# Reading a nanobody interface with a Chlamydiota acylphosphatase

The target, an acylphosphatase from Chlamydiota: MKEIIQLHAVFKGNVQGVFFRQHIKEYAEKLNVKGYVKNLKNGSVEMIAISDKQTLQTLLDQIIKKPGQGSISNIEKNYSKQNLKKFENFEILY

The starting binder, a nanobody of 125 residues: EVQLVESGGGLVQPGGSLRLSCAASGFLFNLYYLSWVRQAPGKGLEWIGRISDEGSTNYNPSLKSLVTISRDNSKNTLYLQMNSLRAEDTATYYCARPRTLDSTNLYGLGTLAYWGQGTTVTVSS

Structure prediction before any mutation:
């Protein structure tokens, strides 16, 4: 079985107010990835995504290639294997 | 657009050392595995090694004692340090990036999609 890990990503750029979180949710749902996306006060978007590393890499590929009306200038990311939170779905948090 | 530009090549005496640089632009550098490849005159491409987005390295076993790959994500730059150079290390050296973030088949040349123009290293007494 593939190992399940957490991806924590912070997307920077023109990513708020452009339906960016909705695009991420759509990609995550198609890939059956659980977690959330959330606007941060500094104008960036935070994502927590739980899956195997290959699926998480595919999710990032899709987000980068098709960010919708937004634009991504940088992504800060970290993978972790411990203390994984459980999610039943992928949510937009406010 | 994705761009990779190698520099630092030149003439070096046997036993010498050289550090090559690869300046990257047009993509989110810190997300990608990156590779060095070389081609000696009249020979095929030879994979040197790769470095992951997180900094871990894998090398061609035949070159492992000669090379160190590193990256500086704050400068969008990939490096190849070469030591104890020999005449057979004379080659054009390329940096290269895979098409996607997928890491399952990143050995050798098969997934490399974007290449620099190369920098030439000549090792001669």
């Amino acid at each position: 079985m593939k190992e399940i890990i957490q991806l924590h990503a912070v997307f920077k750029g023109n990513v708020q107010g452009v339906f960016f979180r909705q695009h991420i949710k759509e990609y995550a749902e198609k890939l059956n990835v659980k977690g959330y996306v959330k606007n941060l006060k500094n104008g960036s978007v935070e994502m927590i995504a739980i899956s195997d590393k290959q699926t998480l890499q595919t999710l990032l590929d899709q987000i980068i290639k098709k960010p919708g009306q937004g634009s991504i200038s940088n992504i800060e990311k970290n993978y972790s294997k411990q203390n994984l939170k459980k999610f039943e779905n992928f949510e937009i948090l406010y | 657009e994705v761009q990779l530009v190698e520099s630092g090549g030149g003439l070096v005496q046997p036993g010498g050392s050289l550090r090559l640089s690869c300046a990257a632009s047009g993509f989110l550098f810190n997300l990608y595995y990156l590779s060095w490849v070389r081609q000696a005159p009249g020979k095929g491409l030879e994979w040197i090694g790769r470095i992951s987005d997180e900094g871990s390295t894998n090398y061609n076993p035949s070159l492992k004692s000669l090379v160190t790959i590193s990256r500086d994500n704050s400068k969008n730059t990939l490096y190849l340090q070469m030591n104890s150079l020999r005449a057979e290390d004379t080659a054009t050296y390329y940096c290269a990036r895979p098409r996607t973030l997928d890491s399952t088949n990143l050995y050798g040349l098969g997934t490399l999609a974007y290449w620099g123009q190369g920098t030439t290293v000549t090792v001669s007494s």

The site combines a helical stretch of the target, from Lys53 to Lys65, with a nearby strand bearing Ile75, Lys77 and Tyr79. The nanobody meets it with its three binding loops. CDR1 lies against target Ile64, Ile75 and Lys77, CDR2 faces target Lys53 and Lys77, and CDR3 runs along target Gln54, Gln57, Leu60 and Asp61. Residues are numbered sequentially along each chain, not by an antibody scheme.

All structures and binding effects here are computed, not measured. Each variant is compared with its parent, the best design up to that point.

## 1. Thr100 to Ile

Binder Thr100, in CDR3, only grazes target Asp61. How does binding shift, if at all, with Thr100 to Ile?

Result: Predicted binding doesn't shift appreciably, and the parent stays. Ile100 rests against target Asp61, binder Glu54 meets target Tyr79, and binder Arg99 gains a backbone hydrogen bond to target Lys65. Binder Leu101 loses its backbone bond to target Gln57, so gains and losses may cancel.

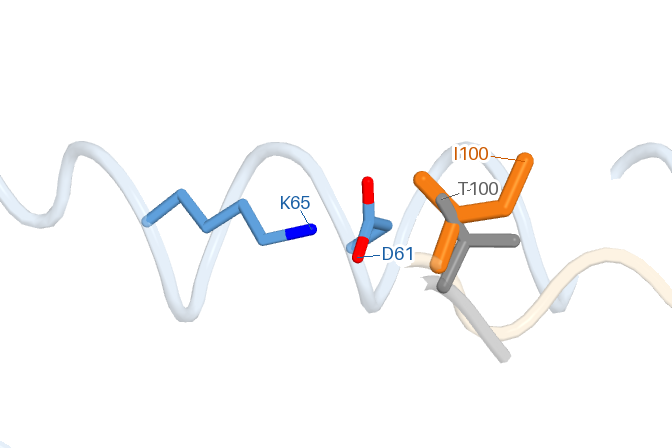
Thr100 to Ile beside target Asp61 and Lys65, with the old side chain gray, the new one orange and target residues blue. Throughout, dashed lines are the polar contacts of just the one model drawn; the text goes by what most predictions agree on, which may be fewer bonds.

## 2. Thr104 to Leu

Binder Thr104, also in CDR3, sits against target Gln54. Will Thr104 to Leu let the binder engage the target more strongly?

Result: No, about as strongly in the model, so the substitution is left behind. Leucine keeps the contact with target Gln54, which suggests that threonine's hydroxyl matters little here.

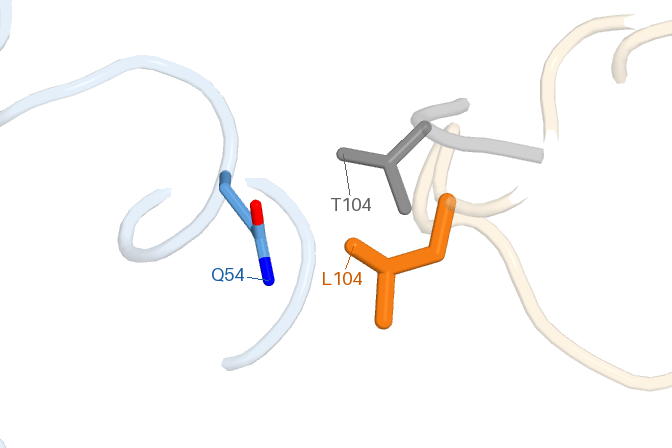
Thr104 to Leu beside target Gln54.

## 3. Ser103 to Tyr

In CDR3, binder Ser103 hydrogen-bonds to target Gln57 through both backbone and side chain. How would Ser103 to Tyr change the interaction?

Result: It likely wouldn't change it, by prediction, and the parent stays. Tyrosine trades those bonds for packing against target Gln57. Binder Leu28 loses touch with target Ile64, and binder Leu101 loses its backbone bond to target Gln57. The ring's broad surface may make up the difference.

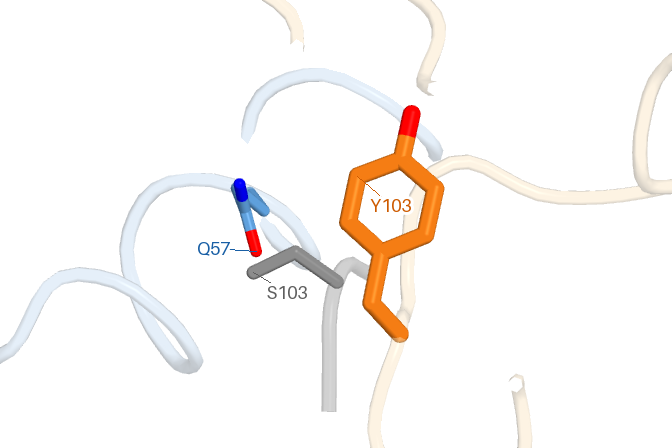
Ser103 to Tyr beside target Gln57.

## 4. Thr104 to Glu

Binder Thr104 still leans on target Gln54. Does binding shift with Thr104 to Glu?

Result: Computed binding holds about level, and threonine remains. Glu104 packs against target Gln54 and hydrogen-bonds to it, and binder Asp102 bonds to it too. However, binder Leu101 loses its backbone bonds to target Gln57 and Asp61. Exposed hydrogen bonds compete with water, so the new ones may be worth little.

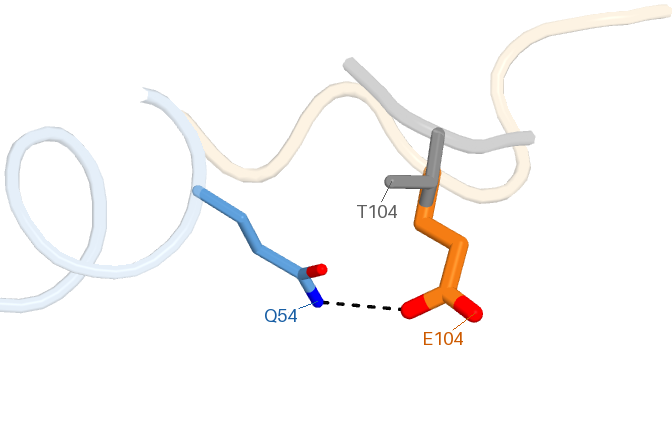
Thr104 to Glu beside target Gln54.

## 5. Glu54 to Arg

Binder Glu54, in CDR2, forms a salt bridge with target Lys53. Will Glu54 to Arg make the binder engage more strongly?

Result: No, it is predicted to engage far less strongly, and the parent stays. No reliable bound structure emerges, so there are no new contacts to read. Arginine removes the salt bridge and probably brings a positive charge near target Lys53 and Lys77, which would repel it.

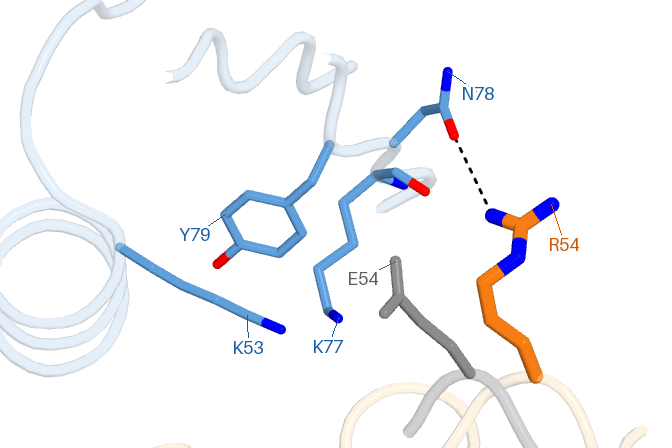
Glu54 to Arg with target Lys53, Lys77, Asn78 and Tyr79.

## 6. Leu101 to Asn

Binder Leu101, in CDR3, nestles against target Gln57, Leu60 and Asp61, with backbone hydrogen bonds to Gln57 and Asp61. How would Leu101 to Asn change the interaction?

Result: It would greatly weaken the modelled interaction, so leucine stays. The variant cannot be placed on the target with confidence. Asparagine is shorter and polar, and likely a poor replacement for hydrocarbon beside target Leu60.

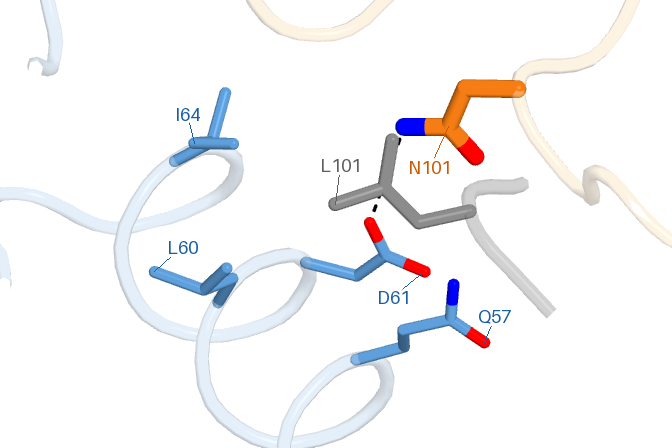
Leu101 to Asn with target Gln57, Leu60, Asp61 and Ile64.

## 7. Leu101 to Ile

Binder Leu101 still occupies the patch formed by target Gln57, Leu60 and Asp61. Which way, if any, does binding shift with Leu101 to Ile?

Result: No real shift is predicted, and the parent stays. Isoleucine covers the same patch and keeps the backbone bond to target Asp61, though not to Gln57. Binder Arg99 gains a backbone bond to target Lys65, and binder Thr100 settles against target Asp61. A nonpolar side chain of the same size appears to serve equally well.

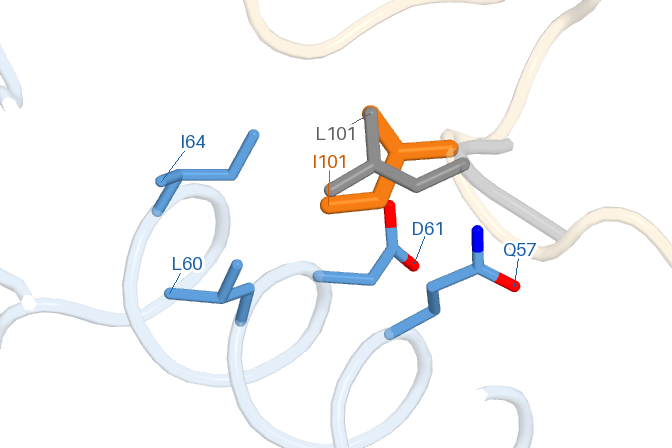
Leu101 to Ile with target Gln57, Leu60, Asp61 and Ile64.

## 8. Leu28 to Phe

Binder Leu28, in CDR1, contacts target Ile64 and Ile75. Will Leu28 to Phe let the binder engage more strongly?

Result: Yes, more strongly by prediction, and this variant becomes the parent. Phe28 keeps those contacts and also reaches target Ile72, Ser73 and Asn74. The larger, flat ring seems to cover more of the largely nonpolar surface where helix, loop and strand meet.

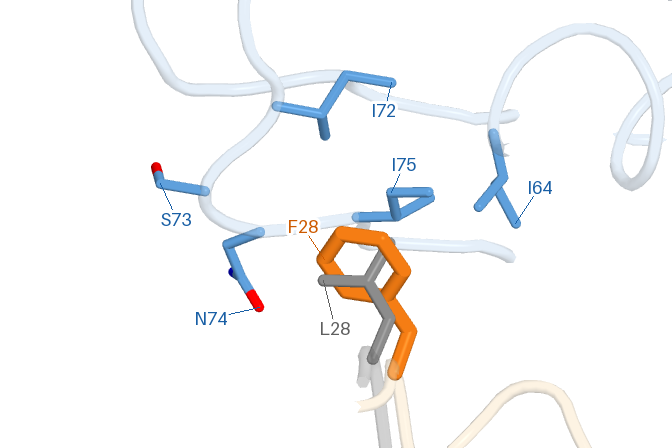
Leu28 to Phe with target Ile64, Ile72, Ser73, Asn74 and Ile75.

## 9. Leu101 to Phe

In the new parent, binder Leu101 again lies against target Gln57, Leu60 and Asp61. What would Leu101 to Phe do to the interaction?

Result: It is expected to weaken it sharply, and the variant is dropped. The ring touches the same target residues plus Ile64, but the backbone bond to Asp61 disappears. Binder Leu31 also parts from target Ile75, and binder Thr104 from target Gln54. The ring may be too bulky here, gaining local contact while unseating other parts of the binder.

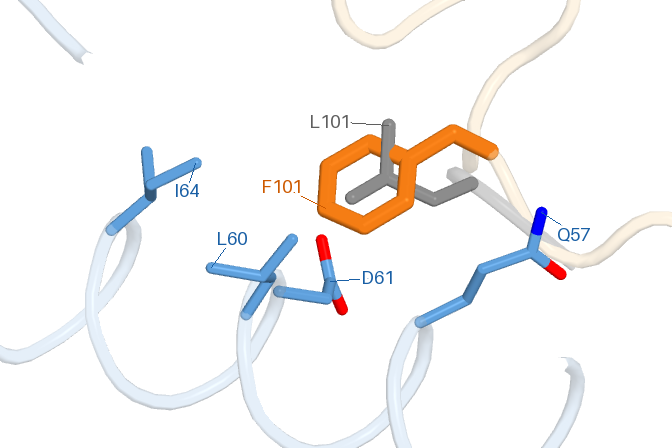
Leu101 to Phe with target Gln57, Leu60, Asp61 and Ile64.

## 10. Asp53 to Thr

Binder Asp53, in CDR2, forms salt bridges with target Lys53 and Lys77 and packs against the latter. How does binding shift, if at all, with Asp53 to Thr?

Result: Predicted binding shifts far downward, and aspartate stays. The model finds no dependable binding arrangement. Neutral threonine cannot form salt bridges, so the loss of a negative charge between the target's lysines is the likely cause.

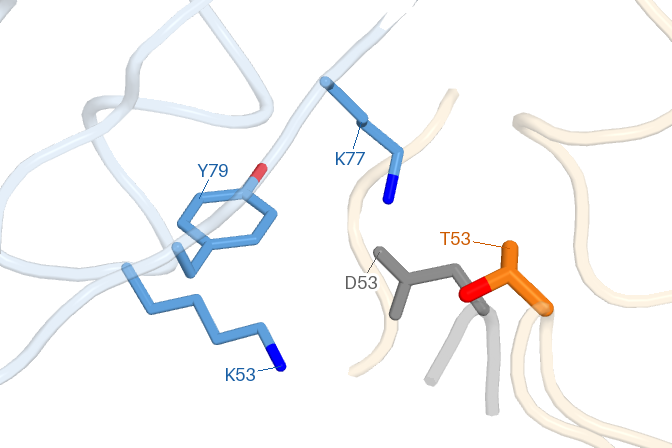
Asp53 to Thr with target Lys53, Lys77 and Tyr79.

## 11. Leu101 to Lys

Binder Leu101 presents a nonpolar side chain to target Gln57, Leu60 and Asp61. Will Leu101 to Lys give stronger engagement?

Result: No, computed engagement is much weaker, and the parent stays. The bound structure is too uncertain to interpret. Although target Asp61 offers an opposite charge nearby, pulling lysine's charged tip out of water beside target Leu60 probably costs more than any pairing returns.

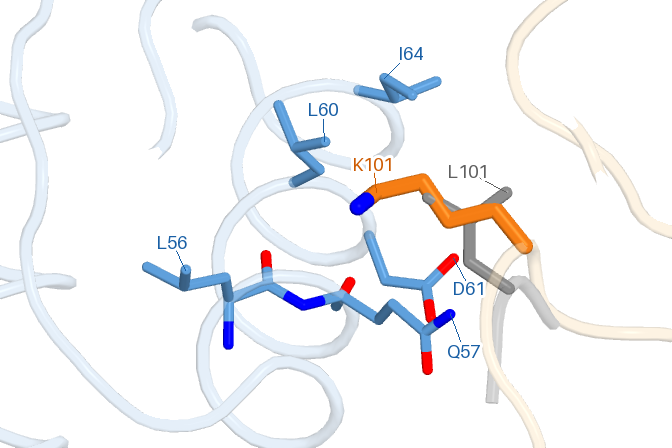
Leu101 to Lys, laid onto the parent's pose, with target Leu56, Gln57, Leu60, Asp61 and Ile64.

## 12. Glu54 to Met

Binder Glu54 still pairs with target Lys53. How would Glu54 to Met change the interaction?

Result: It would weaken it in the model, so glutamate stays. Methionine loses the salt bridge and only brushes target Lys77 and Tyr79, while binder Thr104 leaves target Gln54. Together with variant 5, this points to charge as the reason: removing the negative charge hurts, and reversing it hurts more.

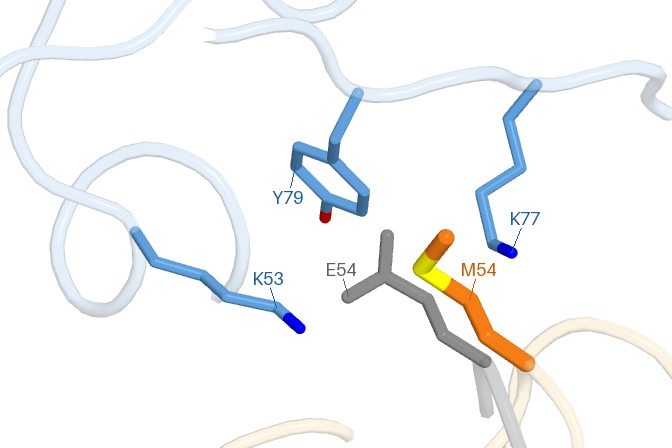
Glu54 to Met with target Lys53, Lys77 and Tyr79.

## 13. Phe28 to Leu, Asn30 to Trp and Tyr33 to Thr

In CDR1, binder Phe28 covers target Ile64 and Ile72 through Ile75, binder Asn30 hydrogen-bonds to the backbone of target Ile75, and binder Tyr33 skims target Lys53 and Gln57. How does binding shift when they become Leu, Trp and Thr, respectively?

Result: It is predicted to fall steeply, and none of the substitutions is kept. No trustworthy bound structure is available. Leucine plausibly gives up the ring's coverage, and bulky tryptophan may not fit where asparagine meets the strand, but the blame cannot be divided among the three.

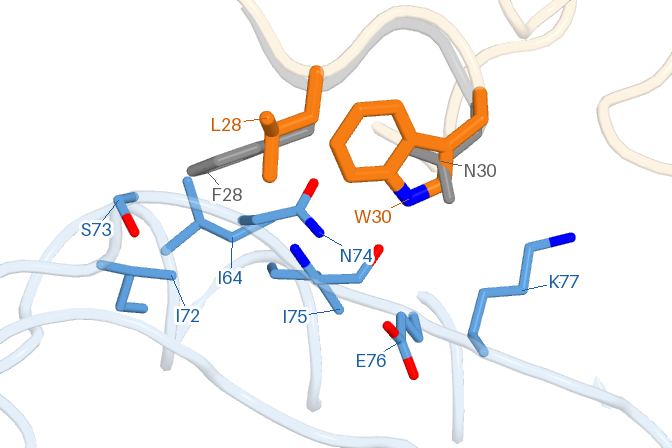
Phe28 to Leu and Asn30 to Trp, laid onto the parent's pose, with target Ile64 and Ile72 through Lys77.

## 14. Tyr33 to Phe, Thr100 to Lys and Leu101 to Asn

Binder Tyr33 lightly touches target Lys53 and Gln57, binder Thr100 grazes target Asp61 and Lys65, and binder Leu101 sits on target Gln57, Leu60 and Asp61. Will changing them to Phe, Lys and Asn, respectively, let the binder engage more strongly?

Result: No, less strongly by prediction, and the parent stays. Phe33 just reaches target Gln57, and Lys100 just reaches target Thr58. Asn101 packs against target Gln57 alone, with a backbone bond now to target Gln54. Binder Ser103 loses its backbone bond to target Gln57, and binder Thr104 its contact with target Gln54. Variant 6 makes Asn101 the main suspect, though the contacts don't explain why this drop is milder.

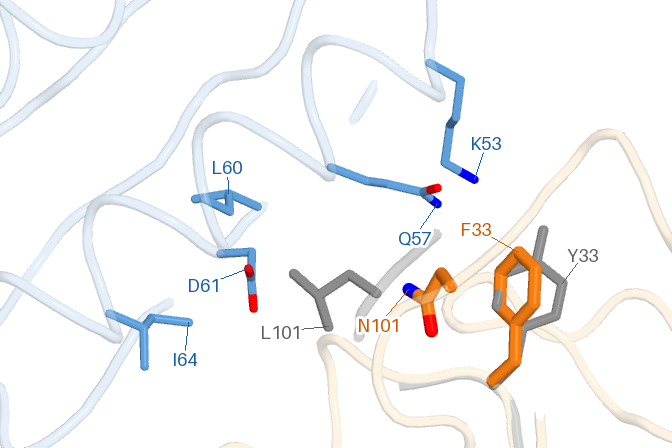
Leu101 to Asn and Tyr33 to Phe with target Lys53, Gln57, Leu60, Asp61 and Ile64.

## 15. Ser103 to Tyr

Binder Ser103 keeps its hydrogen bonds to target Gln57 in the parent carrying Phe28. How would Ser103 to Tyr change the interaction in this setting?

Result: It is expected to leave it much the same, and serine remains. This time tyrosine makes only glancing contact with target Gln57. With the bonds gone and little packing to replace them, the simpler reading of both tyrosine variants is that these bonds contribute little.

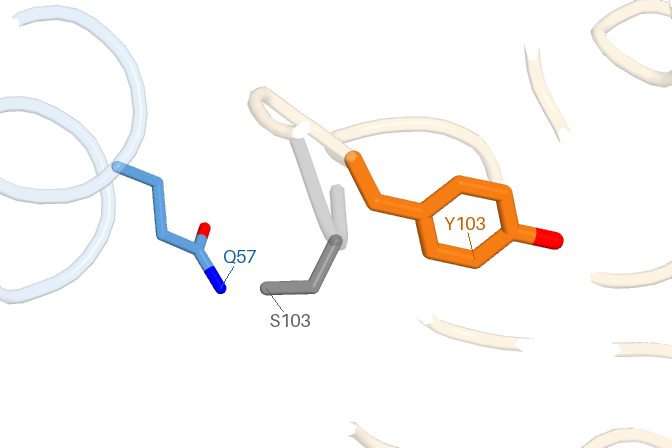
Ser103 to Tyr next to target Gln57.

## 16. Phe28 to Leu, Tyr33 to Asp and Thr100 to Gln

Binder Phe28 spans target Ile64 and Ile72 through Ile75. Binder Tyr33 brushes target Lys53 and Gln57, and binder Thr100 brushes target Asp61 and Lys65. How does binding shift, if at all, when they become Leu, Asp and Gln, respectively?

Result: Predicted binding shifts upward, and all three substitutions pass into the new parent. Leu28 contacts only target Ile75, Asp33 has no lasting contact, and Gln100 still just grazes target Asp61 and Lys65. Binder Arg99 gains a backbone bond to target Lys65, while binder Leu31 leaves target Ile75 and binder Leu101 loses its backbone bond to target Gln57.

These contacts don't explain the gain. Asp33 might attract the target's lysines from a distance, but no variant tests it alone.

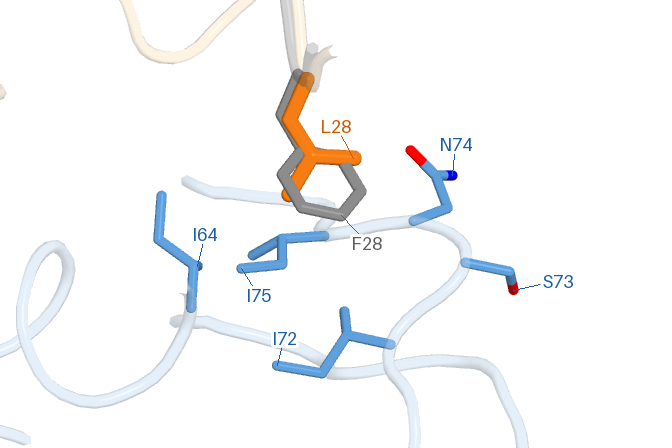
Phe28 to Leu with target Ile64, Ile72, Ser73, Asn74 and Ile75.

## 17. Leu28 to Phe

Binder Leu28 now rests on target Ile75 alone. Will Leu28 to Phe let this parent engage more strongly?

Result: Yes, more strongly in the model, and the substitution is kept. The ring reaches target Ile64, Ile72, Asn74 and Ile75, and binder Leu31 regains target Ile75, although binder Arg99 loses its backbone bond to target Lys65. Broader nonpolar packing is again the likely reason, which suggests that variant 16 improves despite its leucine.

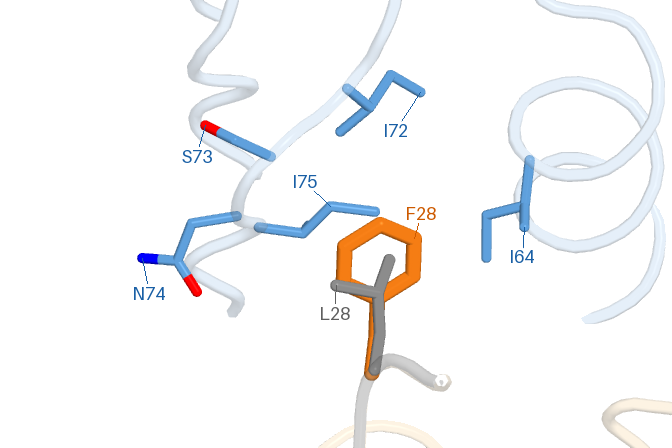
Leu28 to Phe beside target Ile64, Ile72, Ser73, Asn74 and Ile75.

## The resulting design and what the target wants

The best design overall is variant 17: EVQLVESGGGLVQPGGSLRLSCAASGFFFNLYDLSWVRQAPGKGLEWIGRISDEGSTNYNPSLKSLVTISRDNSKNTLYLQMNSLRAEDTATYYCARPRQLDSTNLYGLGTLAYWGQGTTVTVSS

It differs from the start by Leu28 to Phe, Tyr33 to Asp and Thr100 to Gln. Its predicted binding is far better than the starting binder's, and its interface is modelled with confidence.

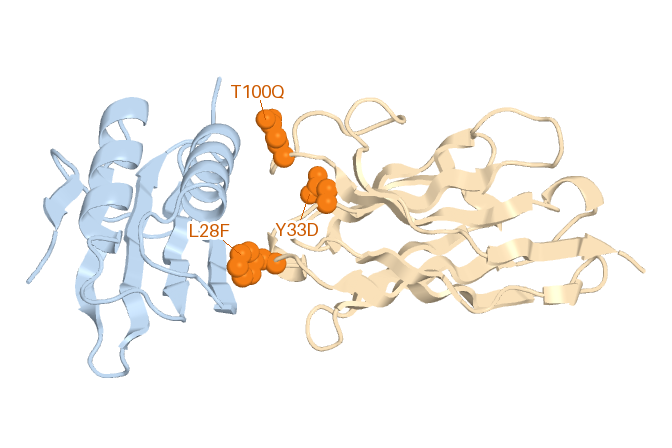
The whole final complex, with the target pale blue, the binder pale orange and the side chains that differ from the start as orange spheres.

The predictions favor a binder with three anchors. In CDR1, they prefer phenylalanine to leucine at position 28, spread over target Ile64, Ile72 and Ile75. Binder Asn30 and Leu31 hold the adjoining strand, though neither is tested alone. In CDR2, they favor acidic side chains at binder positions 53 and 54, facing target Lys53 and Lys77. In CDR3, they favor a medium-sized aliphatic residue at position 101, leucine or isoleucine, against target Gln57, Leu60 and Asp61.

Binder positions 100, 103 and 104 tolerate the single substitutions tried, and Asp33 and Gln100 are supported only as a pair. The predictions argue against removing either CDR2 negative charge, against a positive charge at binder position 54, and against a polar, charged or bulky aromatic side chain at binder position 101.